# Side-chain swaps in a minibinder against a GNAT family acetyltransferase

The starting design is a 75-residue minibinder that rests its second and third helices against an acetyltransferase (GNAT) family protein from Desulfatibacillum. All structures and binding changes here are computed from predicted interfaces, not measured.

Target sequence: MDTLLEQSQPVTGRGKGTGLRYIPVPDFSLVPRRLIEQVKPRQCSPDQLYSLGPMICKNPFNLLGVFAPMDQGSPAFGQIKGFLWASINPLDRKIHVHILSVDPEYQGKGIIEEAGNILEKIRARQKLKGVVFKTTRPKAMEKMGFKRSETVLMEA

Starting design: SDEEEMREFEEFFEKAAKRLAEAGFSEEEIEAIREYMRQYLKRWIINGRIFKEEIPPTVEFDDIIELIIAAKRNQ

Co-folded model of the target and the binder:
Amino acid sequence: MDTLLEQSQPVTGRGKGTGLRYIPVPDFSLVPRRLIEQVKPRQCSPDQLYSLGPMICKNPFNLLGVFAPMDQGSPAFGQIKGFLWASINPLDRKIHVHILSVDPEYQGKGIIEEAGNILEKIRARQKLKGVVFKTTRPKAMEKMGFKRSETVLMEA
Amino acid sequence: SDEEEMREFEEFFEKAAKRLAEAGFSEEEIEAIREYMRQYLKRWIINGRIFKEEIPPTVEFDDIIELIIAAKRNQ
């Protein structure tokens, strides 16, 4: 599950954000199917997330939210343009990012930085040890300042 | 208190229900949305006990109502 940067461009701007508000939501029912379908590599289908979402999202450690323009007068007011799904692992005390998916027109416009700011606020408030994610672009992430984990996932 | 937060939610939702009706939602749909958001509030109350942050439910819930209305209009 490559979640954080698979669908993004390097951040080049430092403006006042994307114009999108981050809104925590109760489950995956508000997440447009297209945002789930574009996640690569595919780990689960949209139908799986919609069906299992209420159970997943009852977990108090679940962190799910969407990005949408919410300024009055915006032509796309209330239209969801991305979502961020993460969870707190109470054993390692880290936030594990599962999916960050963003419509193409918002890729490269700073949404990764905004998502990171949101997760850093949660990490600091809850006194967690860090934020972790899986990536197919480890060299790009290292250039952005992330470090590779010392442990690896083994598959049988 | 939990009872006070649930009461505030119901007062909030009476206004939201009018907005949903004006947007074309049926009474059955509005009641389903009410229960959906009631369960979300209950989850946030539990999270507040764990994370020492209180939910500002009126502000976030209004955003969710707007997302629901926008989704219907863009079908």

On binder helix 2, Y36 and Y40 cover the target loop around P26, R43 hydrogen bonds to the target backbone, and N47, I50 and F51 gather around the target's P60 and F61. On helix 3, D63 forms a salt bridge with target R21, while L67 lies against target I23, G78 and I80. Each trial is made from the running best and compared with it.

## Trial 1: I64V, E66Q and N74G

Together, I64V, E66Q and N74G are predicted to weaken binding greatly. Of these helix 3 residues, E66 lies against target M70 and F77, while I64 and N74 only graze the surface. The variant cannot be placed reliably on the target, so its contacts offer no explanation.

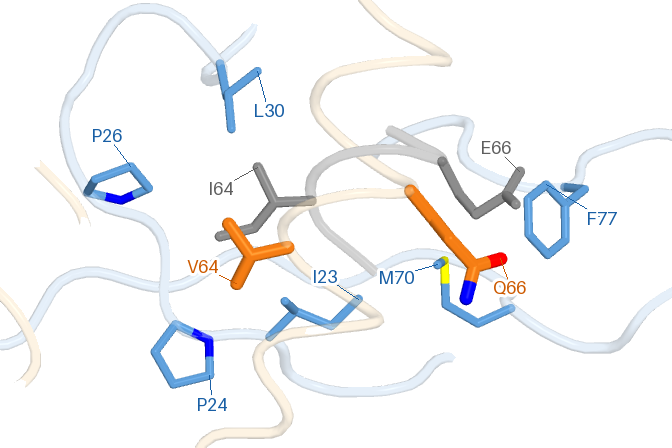
E66Q and I64V, with old side chains in gray, new ones in orange, and target I23, P24, P26, L30, M70 and F77 in blue. Throughout, dashed lines are the polar contacts of just the one model drawn; the text counts only contacts that most of the models share.

## Trial 2: Y40L

Y40L is predicted to diminish binding sharply. The tyrosine on helix 2 covers target V25 and P26, and with leucine no dependable binding arrangement emerges. Aromatic rings stack well on proline, and a shorter, branched side chain probably cannot supply the same flat surface.

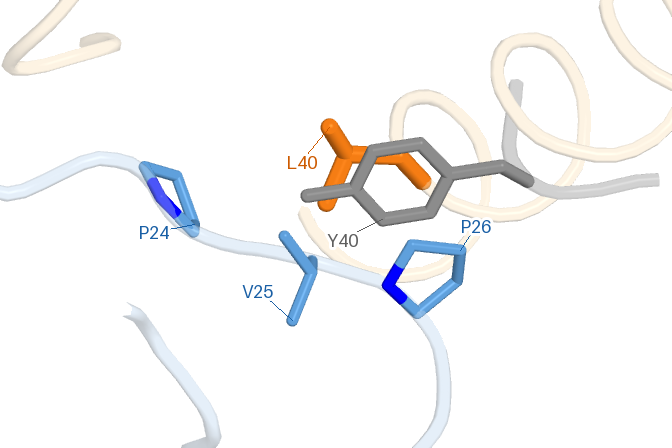
Y40L beside target P24, V25 and P26.

## Trial 3: N47E, A70Q and N74L

The swaps N47E, A70Q and N74L are predicted to weaken binding. Originally N47 meets target P60, A70 sits against target G78, and N74 brushes target Q79. The variant's placement is uncertain, leaving the cause open, and the starting design remains the running best.

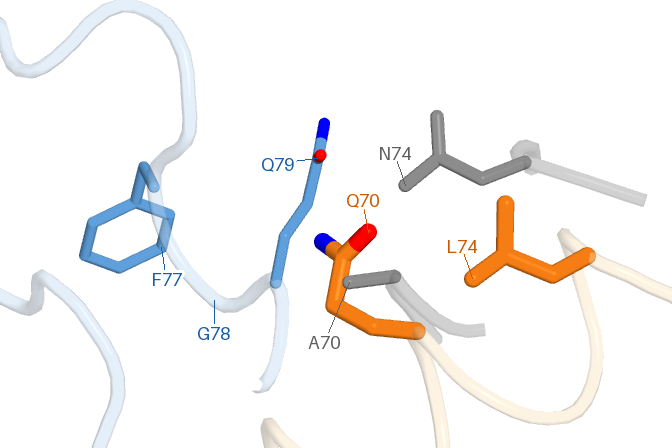
A70Q and N74L near target F77, G78 and Q79.

## Trial 4: N47K, E53L and V59E

Combining N47K, E53L and V59E is predicted to strengthen binding. Where N47 simply leans on target P60, K47 also reaches F61 and hydrogen bonds to the backbone of P60 and N62. In the binder's loop, E53 hardly meets the target, whereas L53 settles against its I88 and Q126. On helix 3, E59 finds target P10, where valine has no lasting partner.

Lysine's reach toward backbone carbonyls and leucine's nonpolar surface may both help, but the whole binder shifts, gaining and losing other contacts, so no single swap can be credited. All three carry forward.

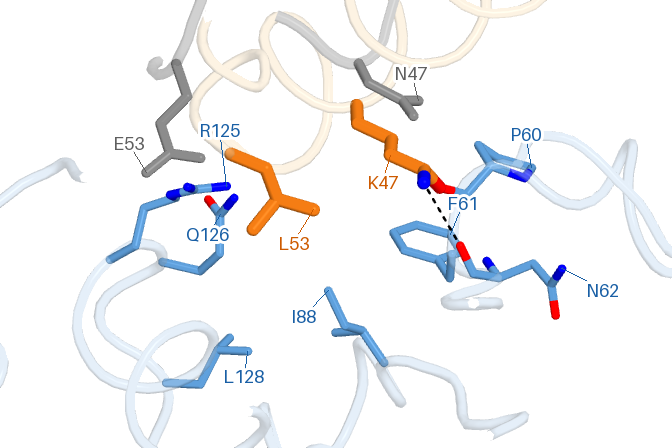
N47K and E53L with target P60, F61, N62, I88 and Q126.

## Trial 5: Y40F

On the new running best, Y40F is predicted to diminish binding. The ring still covers target V25 and P26 and adds P24. However, binder D63, I64 and N74 lose their respective contacts with target T12, P26 and F77, so the cost may lie in how helix 3 sits.

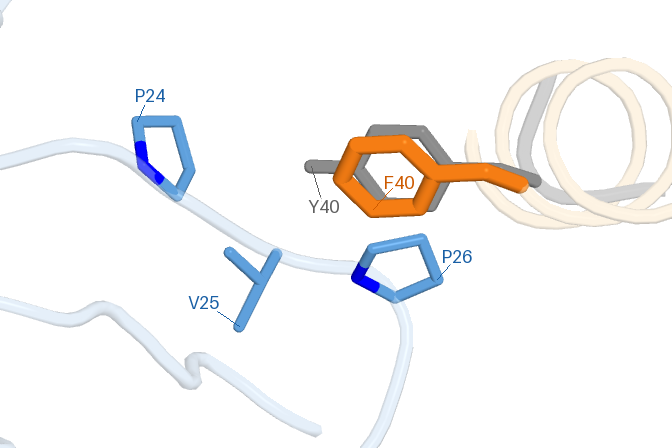
Y40F against target P24, V25 and P26.

## Trial 6: Y40K, P57R and D63P

Y40K, P57R and D63P are predicted to weaken binding severely. They remove the ring on target V25 and P26, a loop proline on target P10, and the salt bridge to target R21. Proline at 63 could also distort helix 3, but there is no reliable model of the complex to separate these effects.

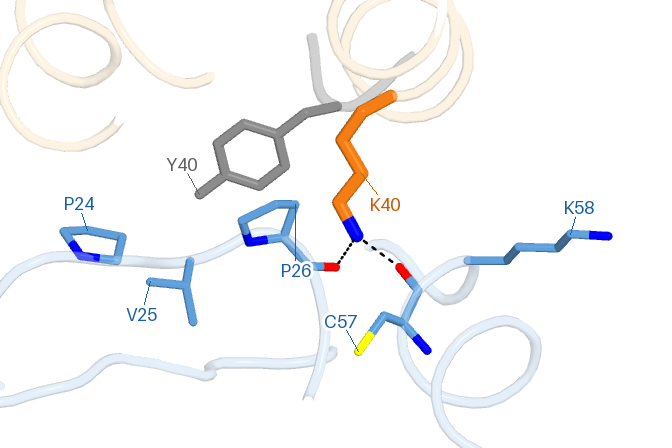
Y40K with target P24, V25, P26, C57 and K58.

## Trial 7: L53F, P57R and I64K

The set L53F, P57R and I64K is predicted to diminish binding greatly. In the running best, L53 touches target I88 and Q126, P57 touches target P10, and I64 touches target P24 and P26. A charge at 64 may suit those nonpolar prolines poorly, though the variant's position is too uncertain to tell.

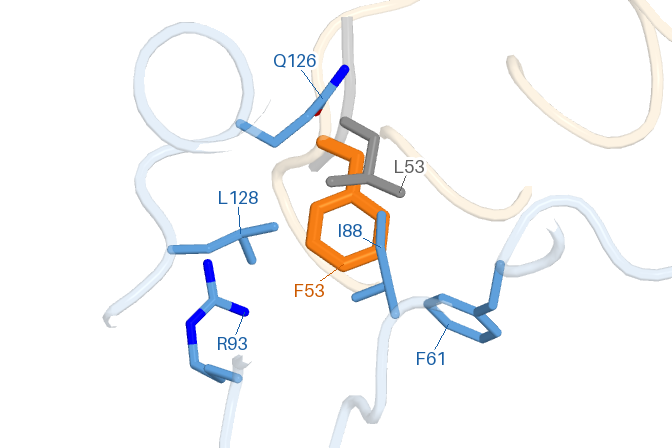
L53F among target F61, I88, R93, Q126 and L128.

## Trial 8: R43Y

R43Y alone is predicted to weaken binding sharply. From helix 2, arginine hydrogen bonds to the backbone of target P26 and C57, linking separate stretches of the chain. Tyrosine keeps the contact with target K58 but makes neither bond, which suggests that arginine's hydrogen bond donors matter more than its bulk.

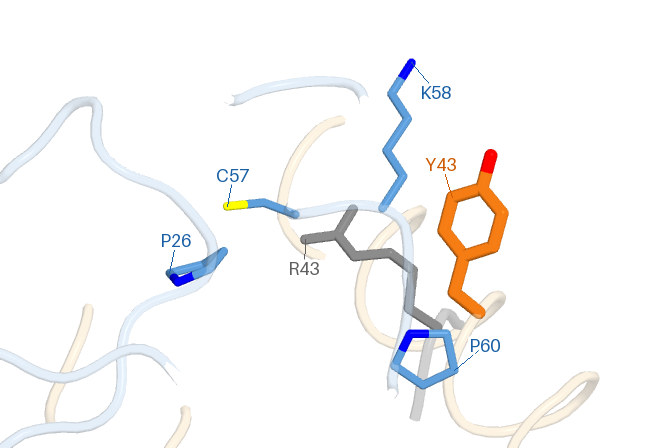
R43Y with target P26, C57, K58 and P60.

## Trial 9: E60T

E60T is predicted to boost binding. The glutamate on helix 3 contacts target P10, V11, T12 and P24 and forms a salt bridge with R125, while threonine only skims target I23 and P24. These local losses do not explain the gain.

The smaller residue may let helix 2 settle differently: binder Y40 gains a hydrogen bond to the backbone of target P24, and binder I50 meets target P60, although other contacts lapse. The swap joins the running best.

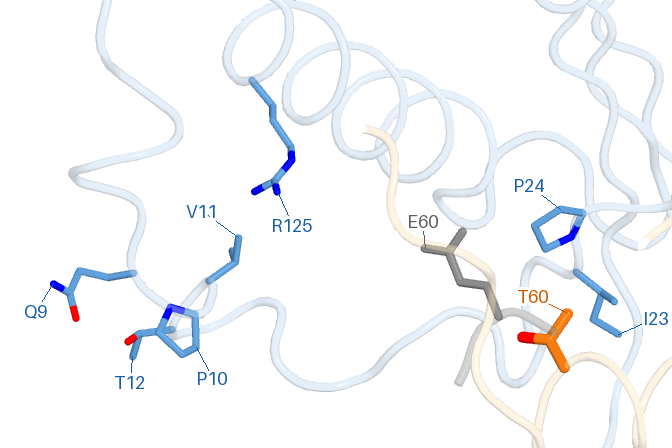
E60T with target P10, V11, T12, I23, P24 and R125.

## Trial 10: Y40H, E59V and D63A

Y40H, E59V and D63A together are predicted to diminish binding. Histidine stays on target V25 and P26 but loses the bond to P24, and the binder shifts. Both E59 and D63 pair with target R21 in the running best, so removing their charges plausibly contributes.

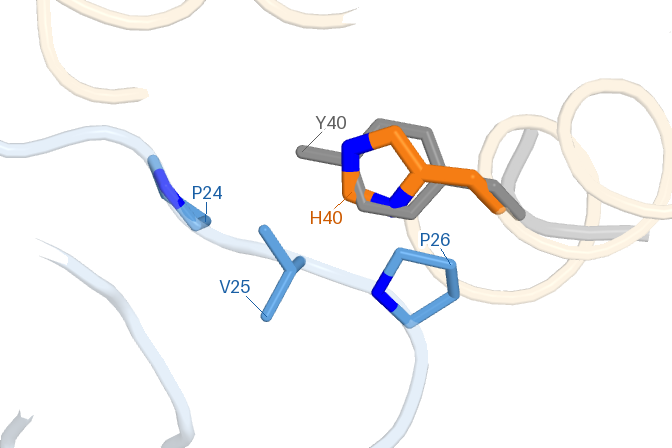
Y40H next to target P24, V25 and P26.

## Trial 11: Y40F

Repeated with T60 in place, Y40F is predicted to strengthen binding. Phenylalanine gives up the hydrogen bond to target P24 while still covering P24, V25 and P26, and binder R43 regains its bond to the backbone of target C57. Only E60T separates this background from that of trial 5, so the hydroxyl's value appears to depend on its surroundings. F40 carries forward.

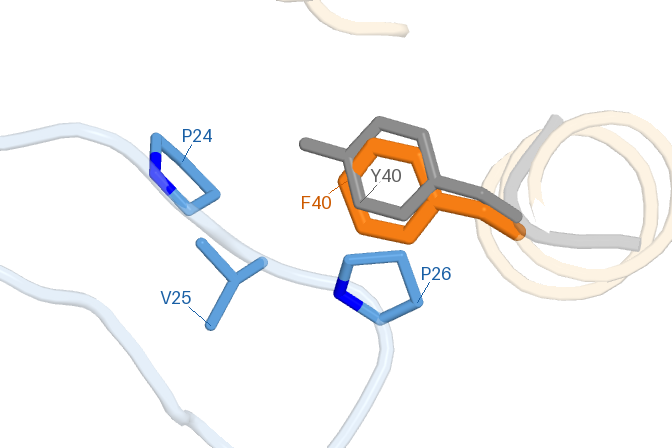
Y40F alongside target P24, V25 and P26.

## Trial 12: Y36M, I46E and D63V

The combination of Y36M, I46E and D63V is predicted to weaken binding greatly. Methionine keeps contact with target P26 but loses tyrosine's hydrogen bonds to D27 and S29. Valine cannot pair with target R21, while binder position 46 still meets target P60. The lost polar contacts are the likeliest cause.

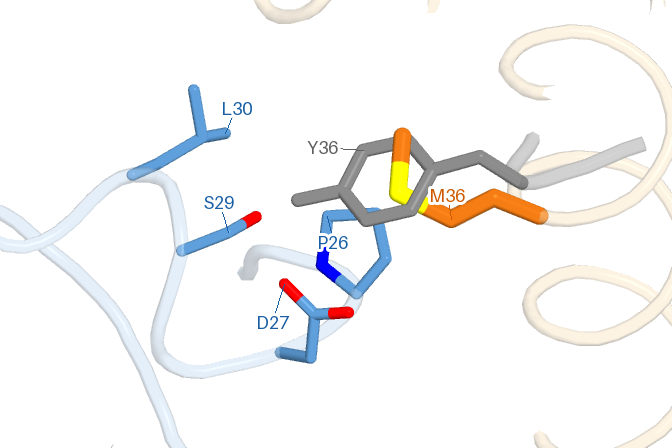
Y36M with target P26, D27, S29 and L30.

## Trial 13: I46E

By itself, I46E is predicted to leave binding about the same. Isoleucine on helix 2 rests on target P60, and glutamate scarcely reaches it. That contact seems dispensable, which points to the other swaps in trial 12. The running best keeps I46.

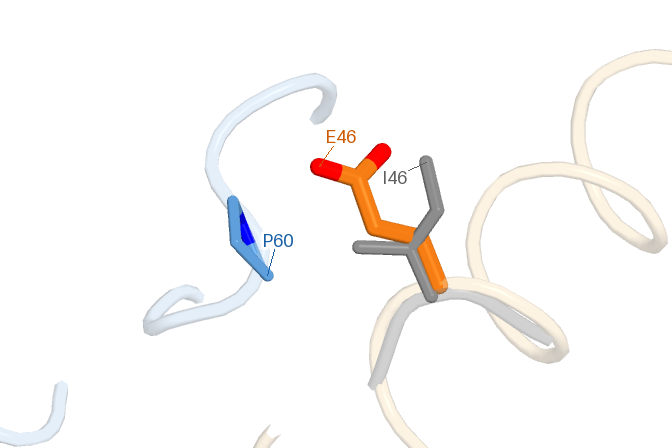
I46E beside target P60.

## Trial 14: I68S

I68S is predicted to diminish binding steeply. Isoleucine on helix 3 makes a hydrophobic contact with target L30 that the small, polar serine nearly loses. Binder L67 picks up contact with that leucine, apparently without making up the difference.

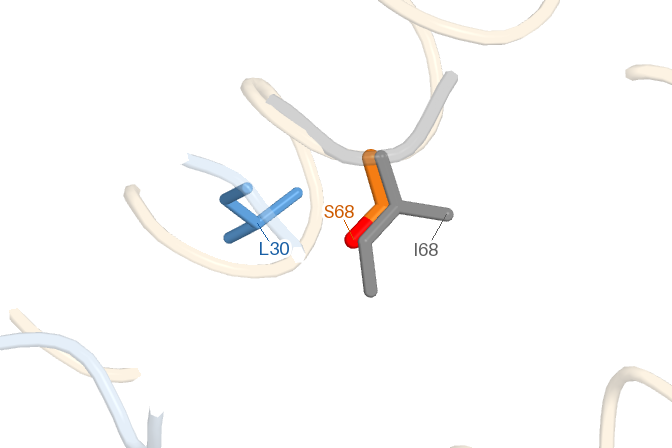
I68S beside target L30.

## Trial 15: D63V

D63V on its own is predicted to weaken binding severely. Valine still lies against target I23 and M70, but the salt bridge to R21 disappears, and binder L67 loses target I80. Nonpolar contact here seems a poor substitute for the charge pair.

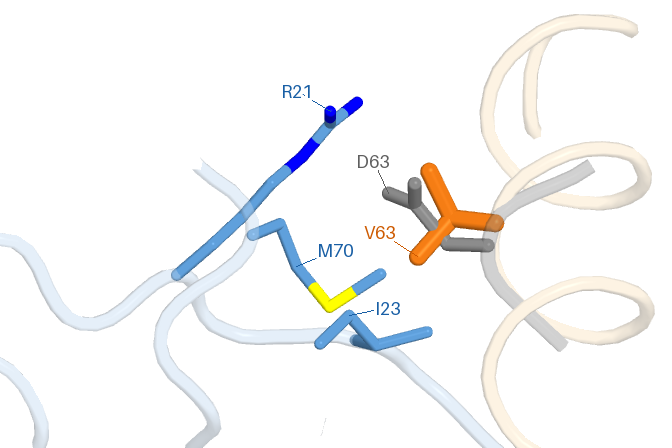
D63V with target R21, I23 and M70.

## Trial 16: K52G

K52G is predicted to make little difference to binding. The loop lysine has a backbone hydrogen bond with target R125, whereas glycine merely brushes target Q126. The bond appears to add little, and the swap is not kept.

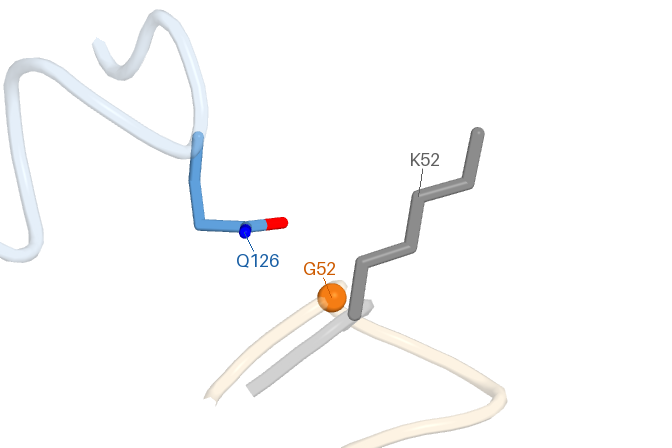
K52G near target Q126.

## Trial 17: F40H, E59D and L67M

F40H, E59D and L67M are predicted to diminish binding greatly. Histidine adds a bond to the backbone of target P24, and methionine extends leucine's contacts to target V66 and A68. However, the shorter D59 no longer reaches target R21, binder Y36 loses its hydrogen bonds to target D27 and S29, and binder R43 loses its bond to target C57. These losses may outweigh the added contact.

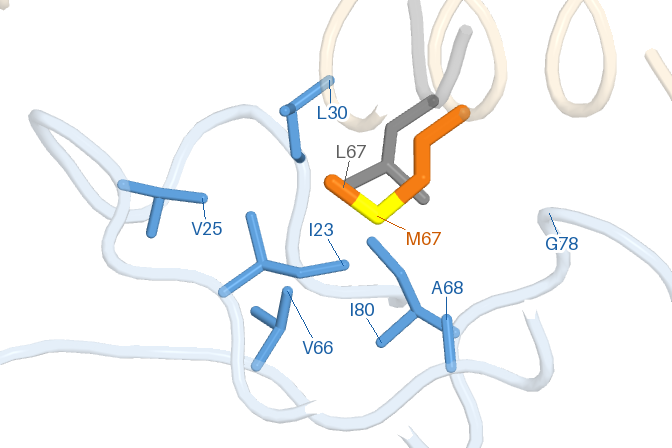
L67M among target I23, V66, A68, G78 and I80.

## Trial 18: I68L

I68L is predicted to weaken binding sharply. Both side chains lie against target L30, so the contacts do not explain the result. Taken with I68S, it suggests that isoleucine's shape matters as well as its hydrophobicity.

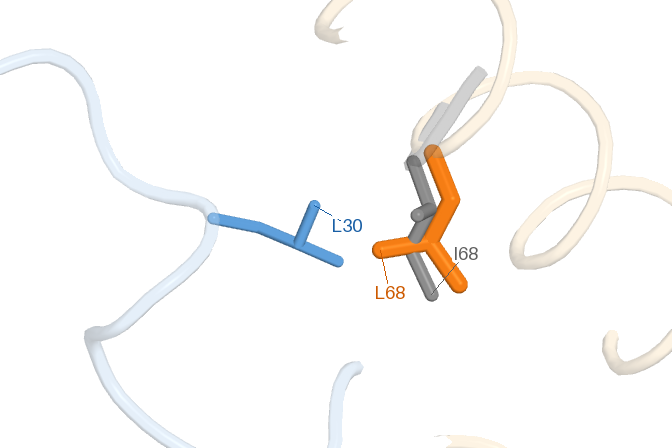
I68L next to target L30.

## The final design: Y40F, N47K, E53L, V59E and E60T

The overall best comes from trial 11, and its five swaps together are predicted to boost binding greatly over the start.

Final design: SDEEEMREFEEFFEKAAKRLAEAGFSEEEIEAIREYMRQFLKRWIIKGRIFKLEIPPTETFDDIIELIIAAKRNQ

Its interface is modelled with confidence, with helix 2 spanning the target loops around P26 and P60, and helix 3 covering target R21, I23, L30 and the loop around G78.

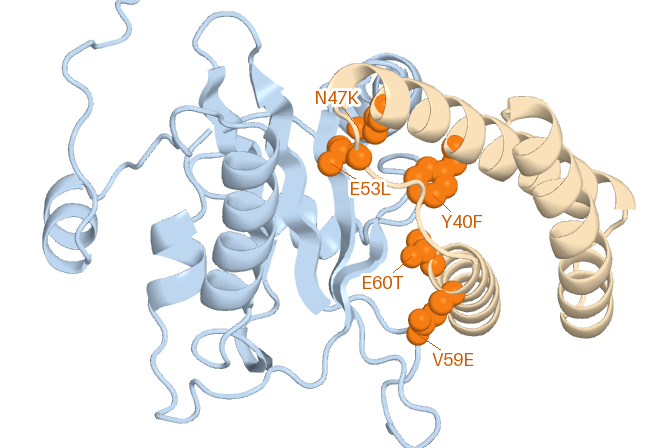
The final complex, with the target in pale blue, the binder in pale orange, and side chains that differ from the start as orange spheres.

## What this target wants from a binder

On helix 2, the predictions favor a six-membered aromatic ring at 40 over target V25 and P26, with phenylalanine preferred once threonine occupies binder position 60. They also favor arginine at 43 to bond with the target backbone. Tyrosine at 36 and lysine at 47 supply further hydrogen bonds, though neither is tested alone.

On helix 3, they favor aspartate at 63 facing target R21, isoleucine at 68 against target L30, and threonine over glutamate at 60. Binder E59 also pairs with target R21 and binder L67 covers a nonpolar patch, but evidence for both comes from combined swaps.

The swaps to avoid on these predictions are leucine at 40, tyrosine at 43, removal of the charge at 63, and serine or even leucine at 68. Binder positions 46 and 52 each tolerate the one substitution tried.